Redesigning a helical minibinder against a bacterial monooxygenase, edit by edit

The target was an antibiotic biosynthesis monooxygenase from Bacteria, or perhaps one domain of it. The site posed a mixed chemical problem. Small or greasy residues (P73, L74, A76, A77, F79, P80) lay close to two acids, D71 and D81. A binder had to cover the greasy part, which offers little to hydrogen bond with, while also giving the acids suitable partners. All structures and all effects on binding described here were computed by a prediction model, not measured in a laboratory.

The target's sequence, whose numbering is used for its residues throughout: MTFWSMLTTKVDADAAASTIDVFVKRRCIEESAETIPGFRHGQLLQSTEDPGVLCVLCSWDDKASYQQWLDSPLRAAQFPDLQGINASDLVTGMFETVHDVAKP

The starting binder was a minibinder of 81 residues that met the target with its second and third helices. On helix 2, M37 lay against the target's A77, A40 against P80, and F41 against P73 and A76. On helix 3, K61 and R62 both formed salt bridges with D71, W66 hydrogen bonded to the backbone of D71 and covered S72, P73 and A76, and Y69 rested on P73 and L74.

The starting binder's sequence: SDKEARKKIRKFMRYLERIARKLEELDDPKYDKYLKMVEAFYEIFKEWANSPNPISPRKIKRFKIWRDYVITEAAKKGLKD

The predicted pose of the binder on its target:
Amino acid sequence: MTFWSMLTTKVDADAAASTIDVFVKRRCIEESAETIPGFRHGQLLQSTEDPGVLCVLCSWDDKASYQQWLDSPLRAAQFPDLQGINASDLVTGMFETVHDVAKP
Amino acid sequence: SDKEARKKIRKFMRYLERIARKLEELDDPKYDKYLKMVEAFYEIFKEWANSPNPISPRKIKRFKIWRDYVITEAAKKGLKD
């Protein structure tokens, strides 16, 4: 069963573009993909209703794979490079897929 | 024990200070990212060592992982204490 992590944060709408740029240039999702064997997929999402709402949505083989990322020194090292974005987490979520439908 | 864990953390903080000083003396842009990481870990461990609450088992596990990573990276870069 696929394990999911969802990290939602809010910034000022006029700071959203620069926040996205910093996050993408830092390769935050790419670093987890490159270093955690159980990483599957990751996206940075922006709300279409409120441009200041951003979400990092990632999927993993299991909870242990996500925990390996949470314990990673590389993840901890990202925070100083992100502090200019006022990136304290607003909501953190963890999920397991309990029903999966794919379009043929 | 919590007292022993804090002692080990403070010892490693002194190691981080020495590495940071070496990197600052070298003043070589290729180490800028590593220096930022060393500085970030120092601040995190300072907060843990000075916390009024006992250091959680999860933080102790992370300390060991992060310490080993920093030491390994320093060795790869030829940065000896």

Trial 1 tested A40Y, on helix 2. It would seem that this edit left affinity for the target much higher, by prediction. A40 had touched only P80, whereas Y40 reached A76, F79 and P80. The likely reason is size: a large aromatic ring can cover more of a greasy surface than a methyl group can. A40Y was carried into the working design.

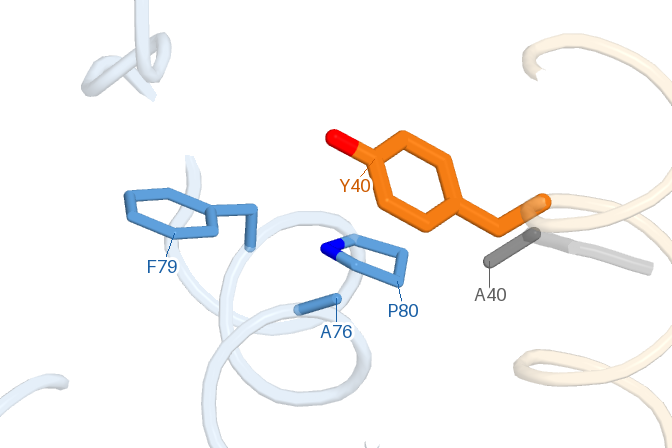
A40Y on the binder, with the old side chain in gray, the new one in orange and the target's A76, F79 and P80 in blue. These views use one predicted model apiece and draw its polar contacts as dashes; only those that persist from model to model count as bonds in the text.

Trial 2 tested K36R, one turn earlier on the same helix. What was modeled in this case appeared to enhance binding to the target, by a plain margin. Both K36 and R36 formed a salt bridge with the target's D81, so the charge pairing was kept, not created. The binder's I65, on helix 3, also came to rest on P73. Arginine spreads its charge over a larger group than lysine does, which may have suited D81 better, but the contacts don't settle it. K36R joined the working design.

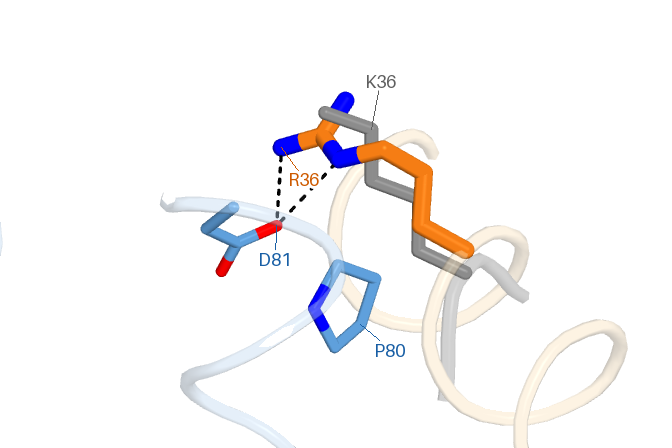
K36R on the binder, with the target's P80 and D81.

Trial 3 tested R62Y, on helix 3. Relative to the working design, this edit made the binder a much poorer one, as predicted. R62 had lain against the target's D71 and formed a salt bridge with it. With Y62 the model could not place the binder reliably, so no new contacts can be described. Tyrosine carries no positive charge to offer an acid, which probably contributed. R62 stayed.

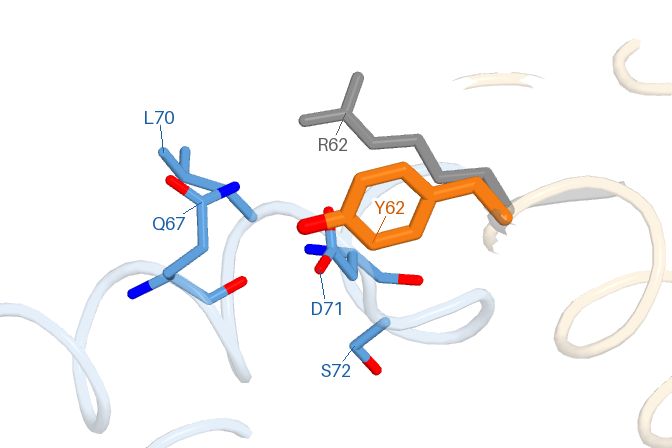
R62Y on the binder, with the variant laid onto the earlier design's pose beside the target's Q67, L70, D71 and S72.

Trial 4 tested K8Q, on helix 1. It would seem that this edit left predicted affinity for the target about where it was. Neither K8 nor Q8 held any lasting contact with the target, so losing a positive charge there probably had little to act on. The edit was not kept, and K8 stayed.

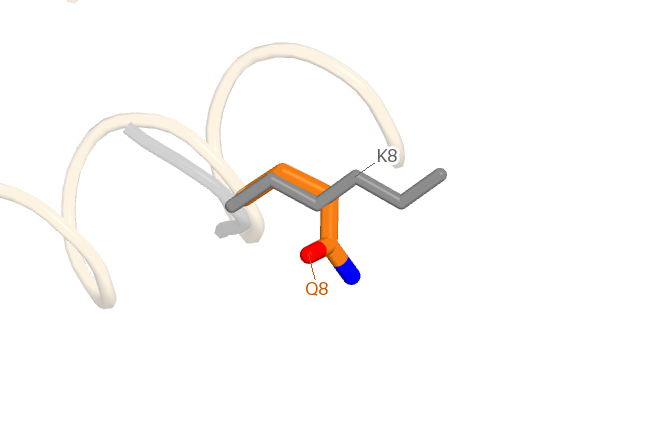
K8Q on the binder, at a position with no target residue close enough to draw.

Trial 5 tested R36Q + F41A, both on helix 2. What was modeled in this case appeared to impair binding to the target severely. R36 lost its salt bridge with D81, and F41 lost its packing against P73 and A76; neither replacement made a steady contact. The binder also settled in a different pose. Glutamine has no charge and alanine has little surface, so both changes could have hurt, but the trial can't divide the blame. Neither edit was kept.

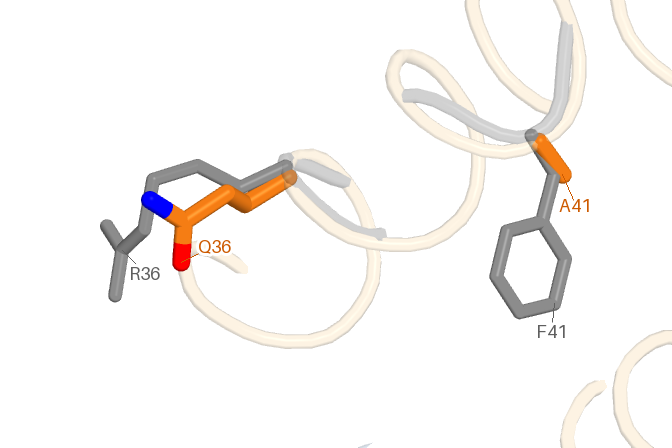
R36Q + F41A on the binder, with the old binder laid onto the new pose and no target residue close enough to draw.

Trial 6 tested R36F + Y40K, again on helix 2. Relative to the working design, the pair made the binder a much poorer one, as predicted. Before the edits, R36 paired with D81 while Y40 covered A76, F79 and P80. Afterward the model gave no dependable pose. The pair had put a greasy ring where a charge had faced an acid, and a charge where a ring had covered greasy residues, a plausible mismatch at both positions. R36 and Y40 stayed.

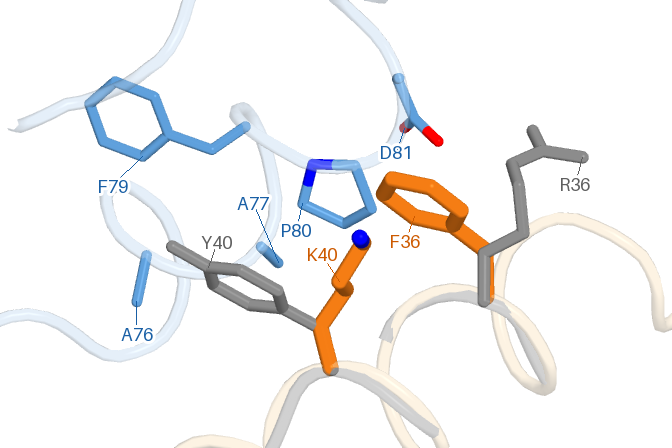
R36F + Y40K on the binder, with the variant laid onto the earlier design's pose beside the target's A76, A77, F79, P80 and D81.

Trial 7 tested R36L + R58T, one edit on each of the two binding helices. It would seem that the pair left affinity for the target lower, a plain loss by prediction. L36 only grazed D81, where R36 had formed a salt bridge. T58 made no steady contact, where R58 had lain against Q67 and paired with D71. Y40 also lost its touch on A76. Both edits removed a positive charge facing an acid, which probably mattered, though their shares can't be separated. Both arginines stayed.

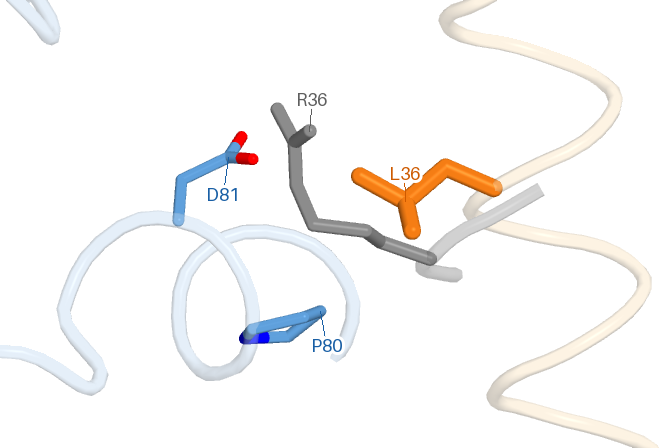
R36L on the binder, from the trial of R36L + R58T, with the target's P80 and D81.

Trial 8 tested R36Q + R62A. What was modeled in this case appeared to impair binding to the target severely. In the working design these two arginines served different acids, R36 pairing with D81 and R62 with D71. With both charges gone, the binder could not be placed with confidence. The loss of both pairings is a reasonable explanation, but not one that ranks the two positions. The working design was unchanged.

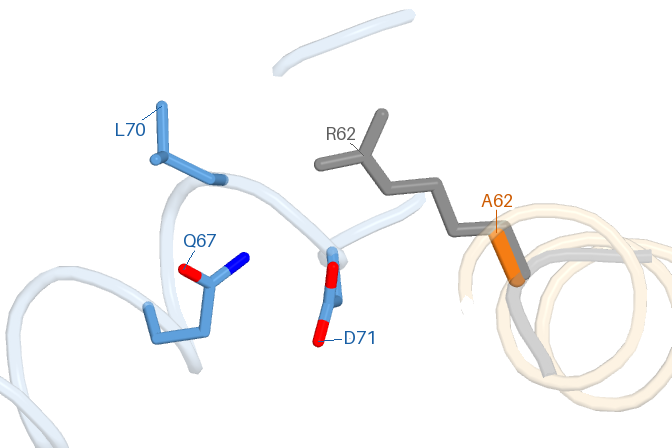
R62A on the binder, from the trial of R36Q + R62A, with the variant laid onto the earlier design's pose beside the target's Q67, L70 and D71.

Trial 9 tested R36P + R62E. Relative to the working design, the pair made the binder a much poorer one, as predicted. The same two salt bridges were at stake, and again no trustworthy pose emerged. E62 would have set a negative charge near the negative D71, and proline tends to disrupt a helix such as the one holding position 36. Either could have done harm, and the trial doesn't say which did. Neither edit was kept.

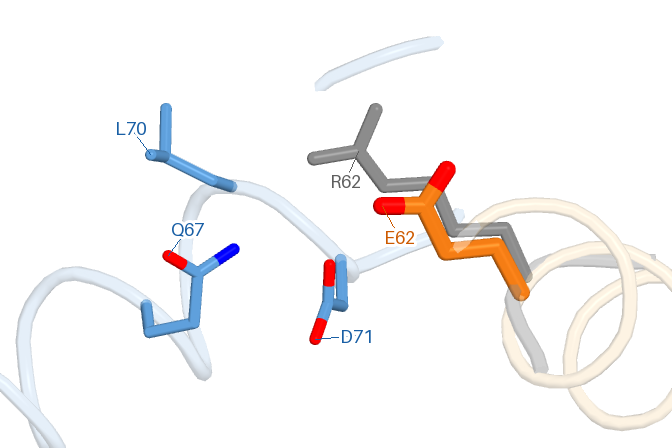
R62E on the binder, from the trial of R36P + R62E, with the variant laid onto the earlier design's pose beside the target's Q67, L70 and D71.

Trial 10 tested F41Y + R58K. It would seem that the pair left affinity for the target much lower, by prediction. F41 had packed against P73 and A76, while R58 had touched Q67 and paired with D71. The model offered no reliable pose for the variant. Both edits look mild: tyrosine adds a hydroxyl to the ring, and lysine keeps the positive charge. The added polarity may have been unwelcome beside greasy residues, but the contacts don't explain so large a drop. F41 and R58 stayed.

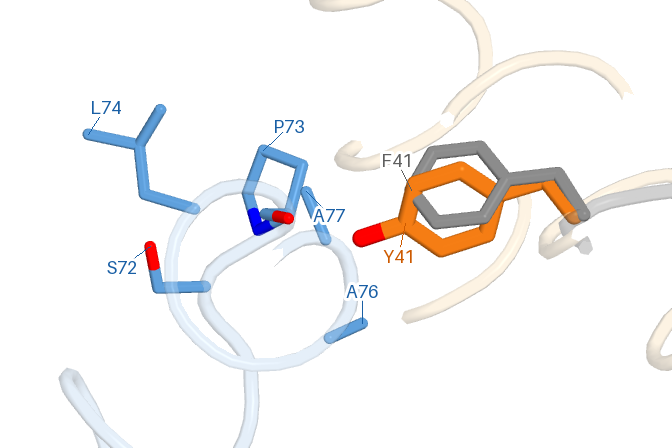
F41Y on the binder, from the trial of F41Y + R58K, with the variant laid onto the earlier design's pose beside the target's S72, P73, L74, A76 and A77.

Trial 11 tested W66Y, on helix 3. What was modeled in this case appeared to impair binding to the target severely. W66 had packed against P73 and A76 and hydrogen bonded to the backbone of D71. Y66 kept the packing but lost the hydrogen bond. That loss, along with the smaller ring, may account for the result. W66 stayed.

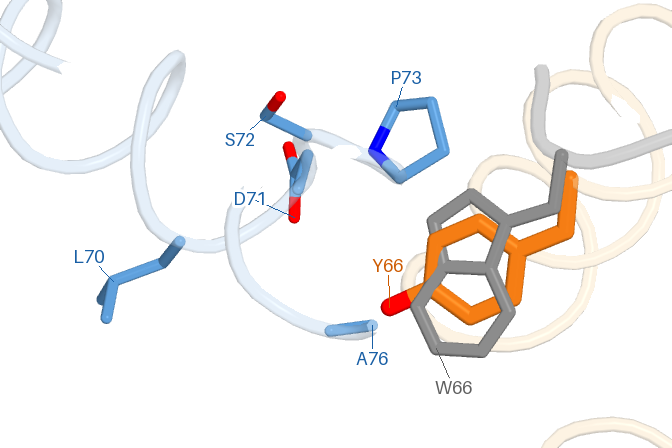
W66Y on the binder, with the target's L70, D71, S72, P73 and A76.

Trial 12 tested M37A + I65L, one edit on each binding helix. Relative to the working design, the pair made the binder a better one, by a plain margin, as predicted. A37 still touched A77 despite being smaller than M37. At position 65 the contact moved from P73 to D71, and the unedited F41 gained contact with A77. A smaller residue at 37 may have left room for F41 to do so, but the two edits were never tested apart. Both joined the working design.

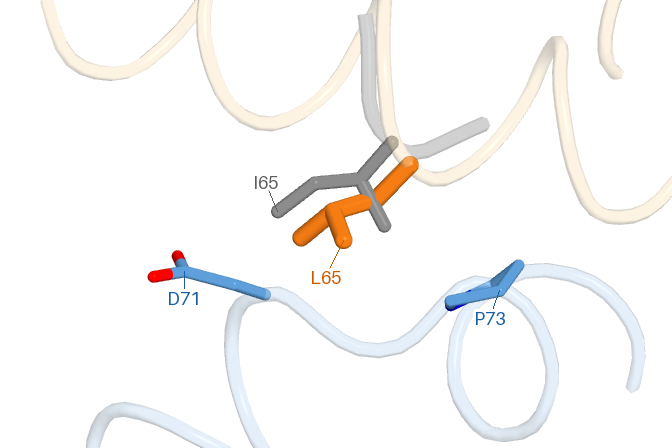
I65L on the binder, from the trial of M37A + I65L, with the target's D71 and P73.

Trial 13 tested L65Y. It would seem that this edit left affinity for the target lower, a plain loss by prediction. Both L65 and Y65 lay against D71, but with tyrosine the neighboring K61 lost its salt bridge with that same acid. The bulkier side chain may have crowded out the pairing. L65 stayed.

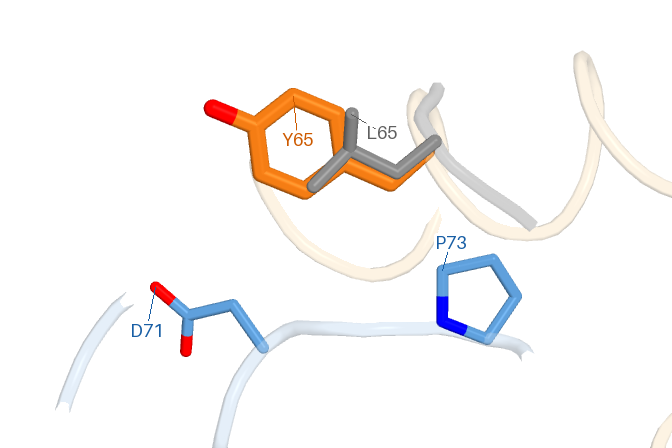
L65Y on the binder, with the target's D71 and P73.

Trial 14 tested R62Y once more, now in a working design that carried A37 and L65. What was modeled in this case appeared to impair binding to the target severely. R62 had still been packing against D71 and pairing with it, and Y62 again left the model without a dependable pose. The missing positive charge remains the simplest explanation, and the newer background did not rescue the edit. R62 stayed.

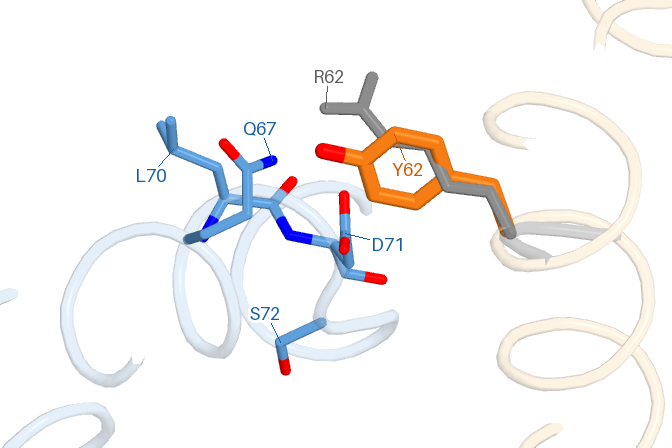
R62Y on the binder in the newer working design, with the variant laid onto the earlier pose beside the target's Q67, L70, D71 and S72.

Trial 15 tested R36W, with no other edit alongside. Relative to the working design, it made the binder a much poorer one, as predicted. R36 had packed against P80 as well as pairing with D81. No confident pose was found for W36. Tryptophan is large and aromatic but uncharged, so it could not replace the salt bridge. R36 stayed.

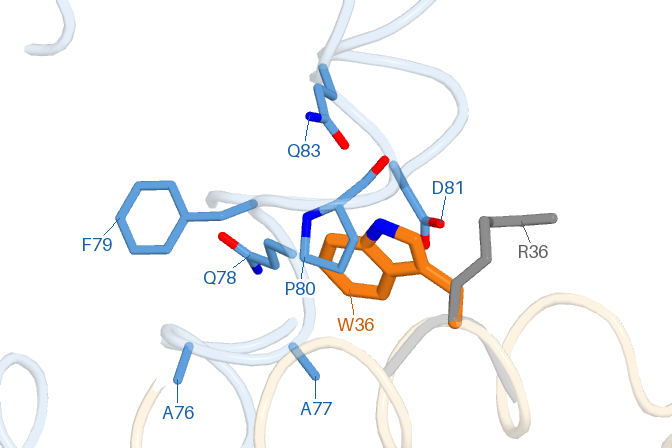
R36W on the binder, with the variant laid onto the earlier design's pose beside the target's A76, A77, Q78, F79, P80, D81 and Q83.

Trial 16 tested K64R + W66Y. It would seem that the pair left predicted affinity for the target about where it was. Y66 again kept P73 and A76 but lost the hydrogen bond to the backbone of D71, and F41 lost A77. Position 64 had no steady contact before or after. The contacts don't explain why W66Y was tolerated here and not in trial 11; the companion edit or the changed background could be responsible. Neither edit was kept.

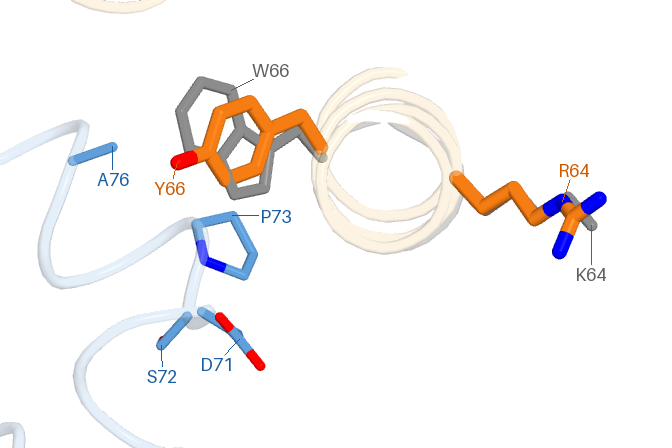
K64R + W66Y on the binder, with the target's D71, S72, P73 and A76.

Trial 17 tested K11E, on helix 1. What was modeled in this case appeared to leave binding to the target essentially unaffected. Even a full reversal of charge changed little, probably because neither K11 nor E11 held a steady contact with the target. K11 stayed.

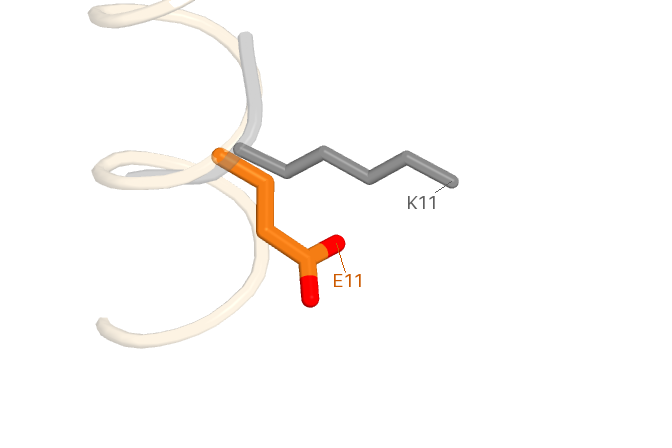
K11E on the binder, at a position with no target residue close enough to draw.

Trial 18 tested F41I. Relative to the working design, this edit made the binder a poorer one, a plain loss as predicted. F41 had covered P73, A76 and A77, while I41 held none of them steadily. Isoleucine is greasy too, so the smaller size and missing ring are the likelier reasons. F41 stayed.

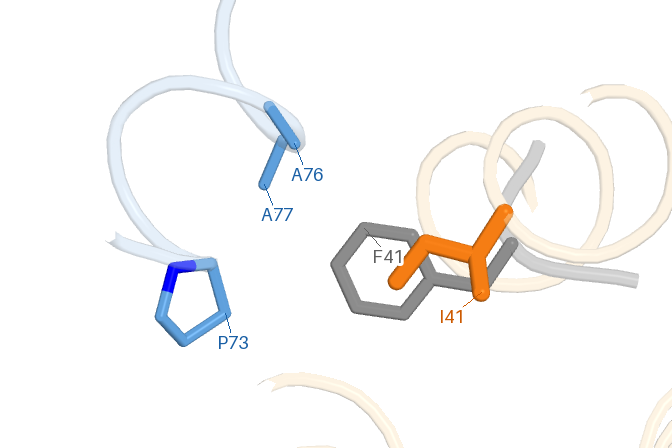
F41I on the binder, with the target's P73, A76 and A77.

Trial 19 tested R58L. It would seem that this edit left predicted affinity for the target about where it was. In this working design R58 only grazed Q67 and D71, and L58 did the same. With so slight a contact, there was probably little for the lost charge to cost. R58 stayed.

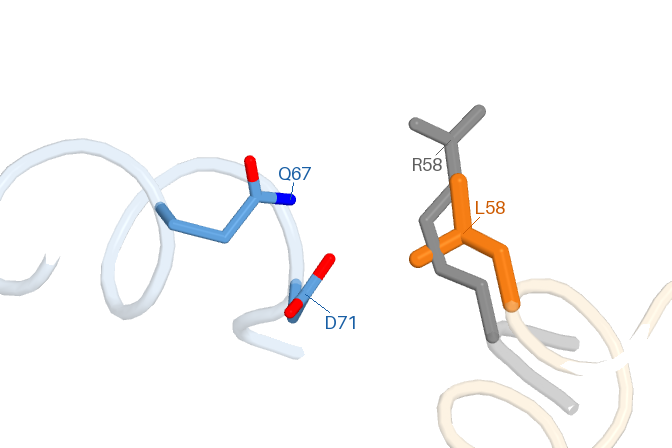
R58L on the binder, with the target's Q67 and D71.

The best design overall was therefore the one reached in trial 12, carrying K36R + M37A + A40Y + I65L. It was predicted to bind far better than the starting binder.

The final binder's sequence: SDKEARKKIRKFMRYLERIARKLEELDDPKYDKYLRAVEYFYEIFKEWANSPNPISPRKIKRFKLWRDYVITEAAKKGLKD

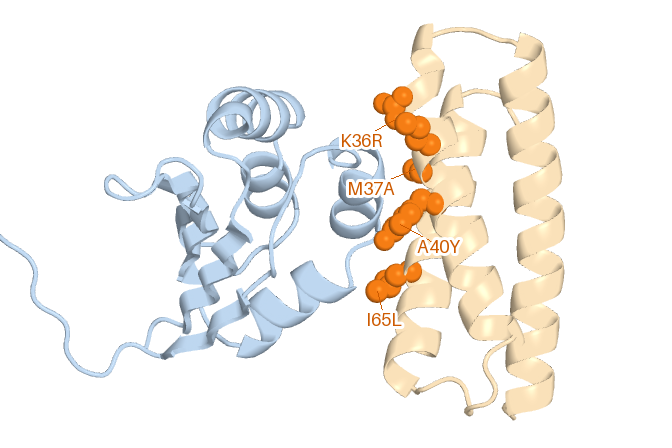
The whole final complex, with the target in pale blue, the binder in pale orange and the side chains that differ from the start as orange spheres.

For this target, the predictions favor a binder that pairs broad aromatic cover with well-placed positive charge. On the greasy patch, position 40 wants a large ring: tyrosine far outdid alanine, and lysine fared badly, though only alongside another edit. Position 41 wants phenylalanine; isoleucine alone was worse, while alanine and tyrosine failed only in company. A small residue at 37 is compatible with this packing, but its own value is unproven.

Facing the acids, position 62 wants arginine for D71, since tyrosine failed there twice. Position 36 wants a positive charge for D81, with arginine predicted to beat lysine and tryptophan a poor substitute. At 65, leucine was favored over tyrosine, which cost K61 its pairing with D71; its gain over isoleucine came together with M37A. Tryptophan is the safer choice at 66, though the two trials of tyrosine disagreed. Position 58 seems to matter less in the final design, where leucine was tolerated.

What to avoid is trading charge for grease opposite D71 or D81, or shrinking the rings over P73, A76 and A77. Edits at positions 8 and 11, away from the interface, changed little. One question was left untested: the binder's K33 sits near the target's R26, and two like charges so close may be a weakness.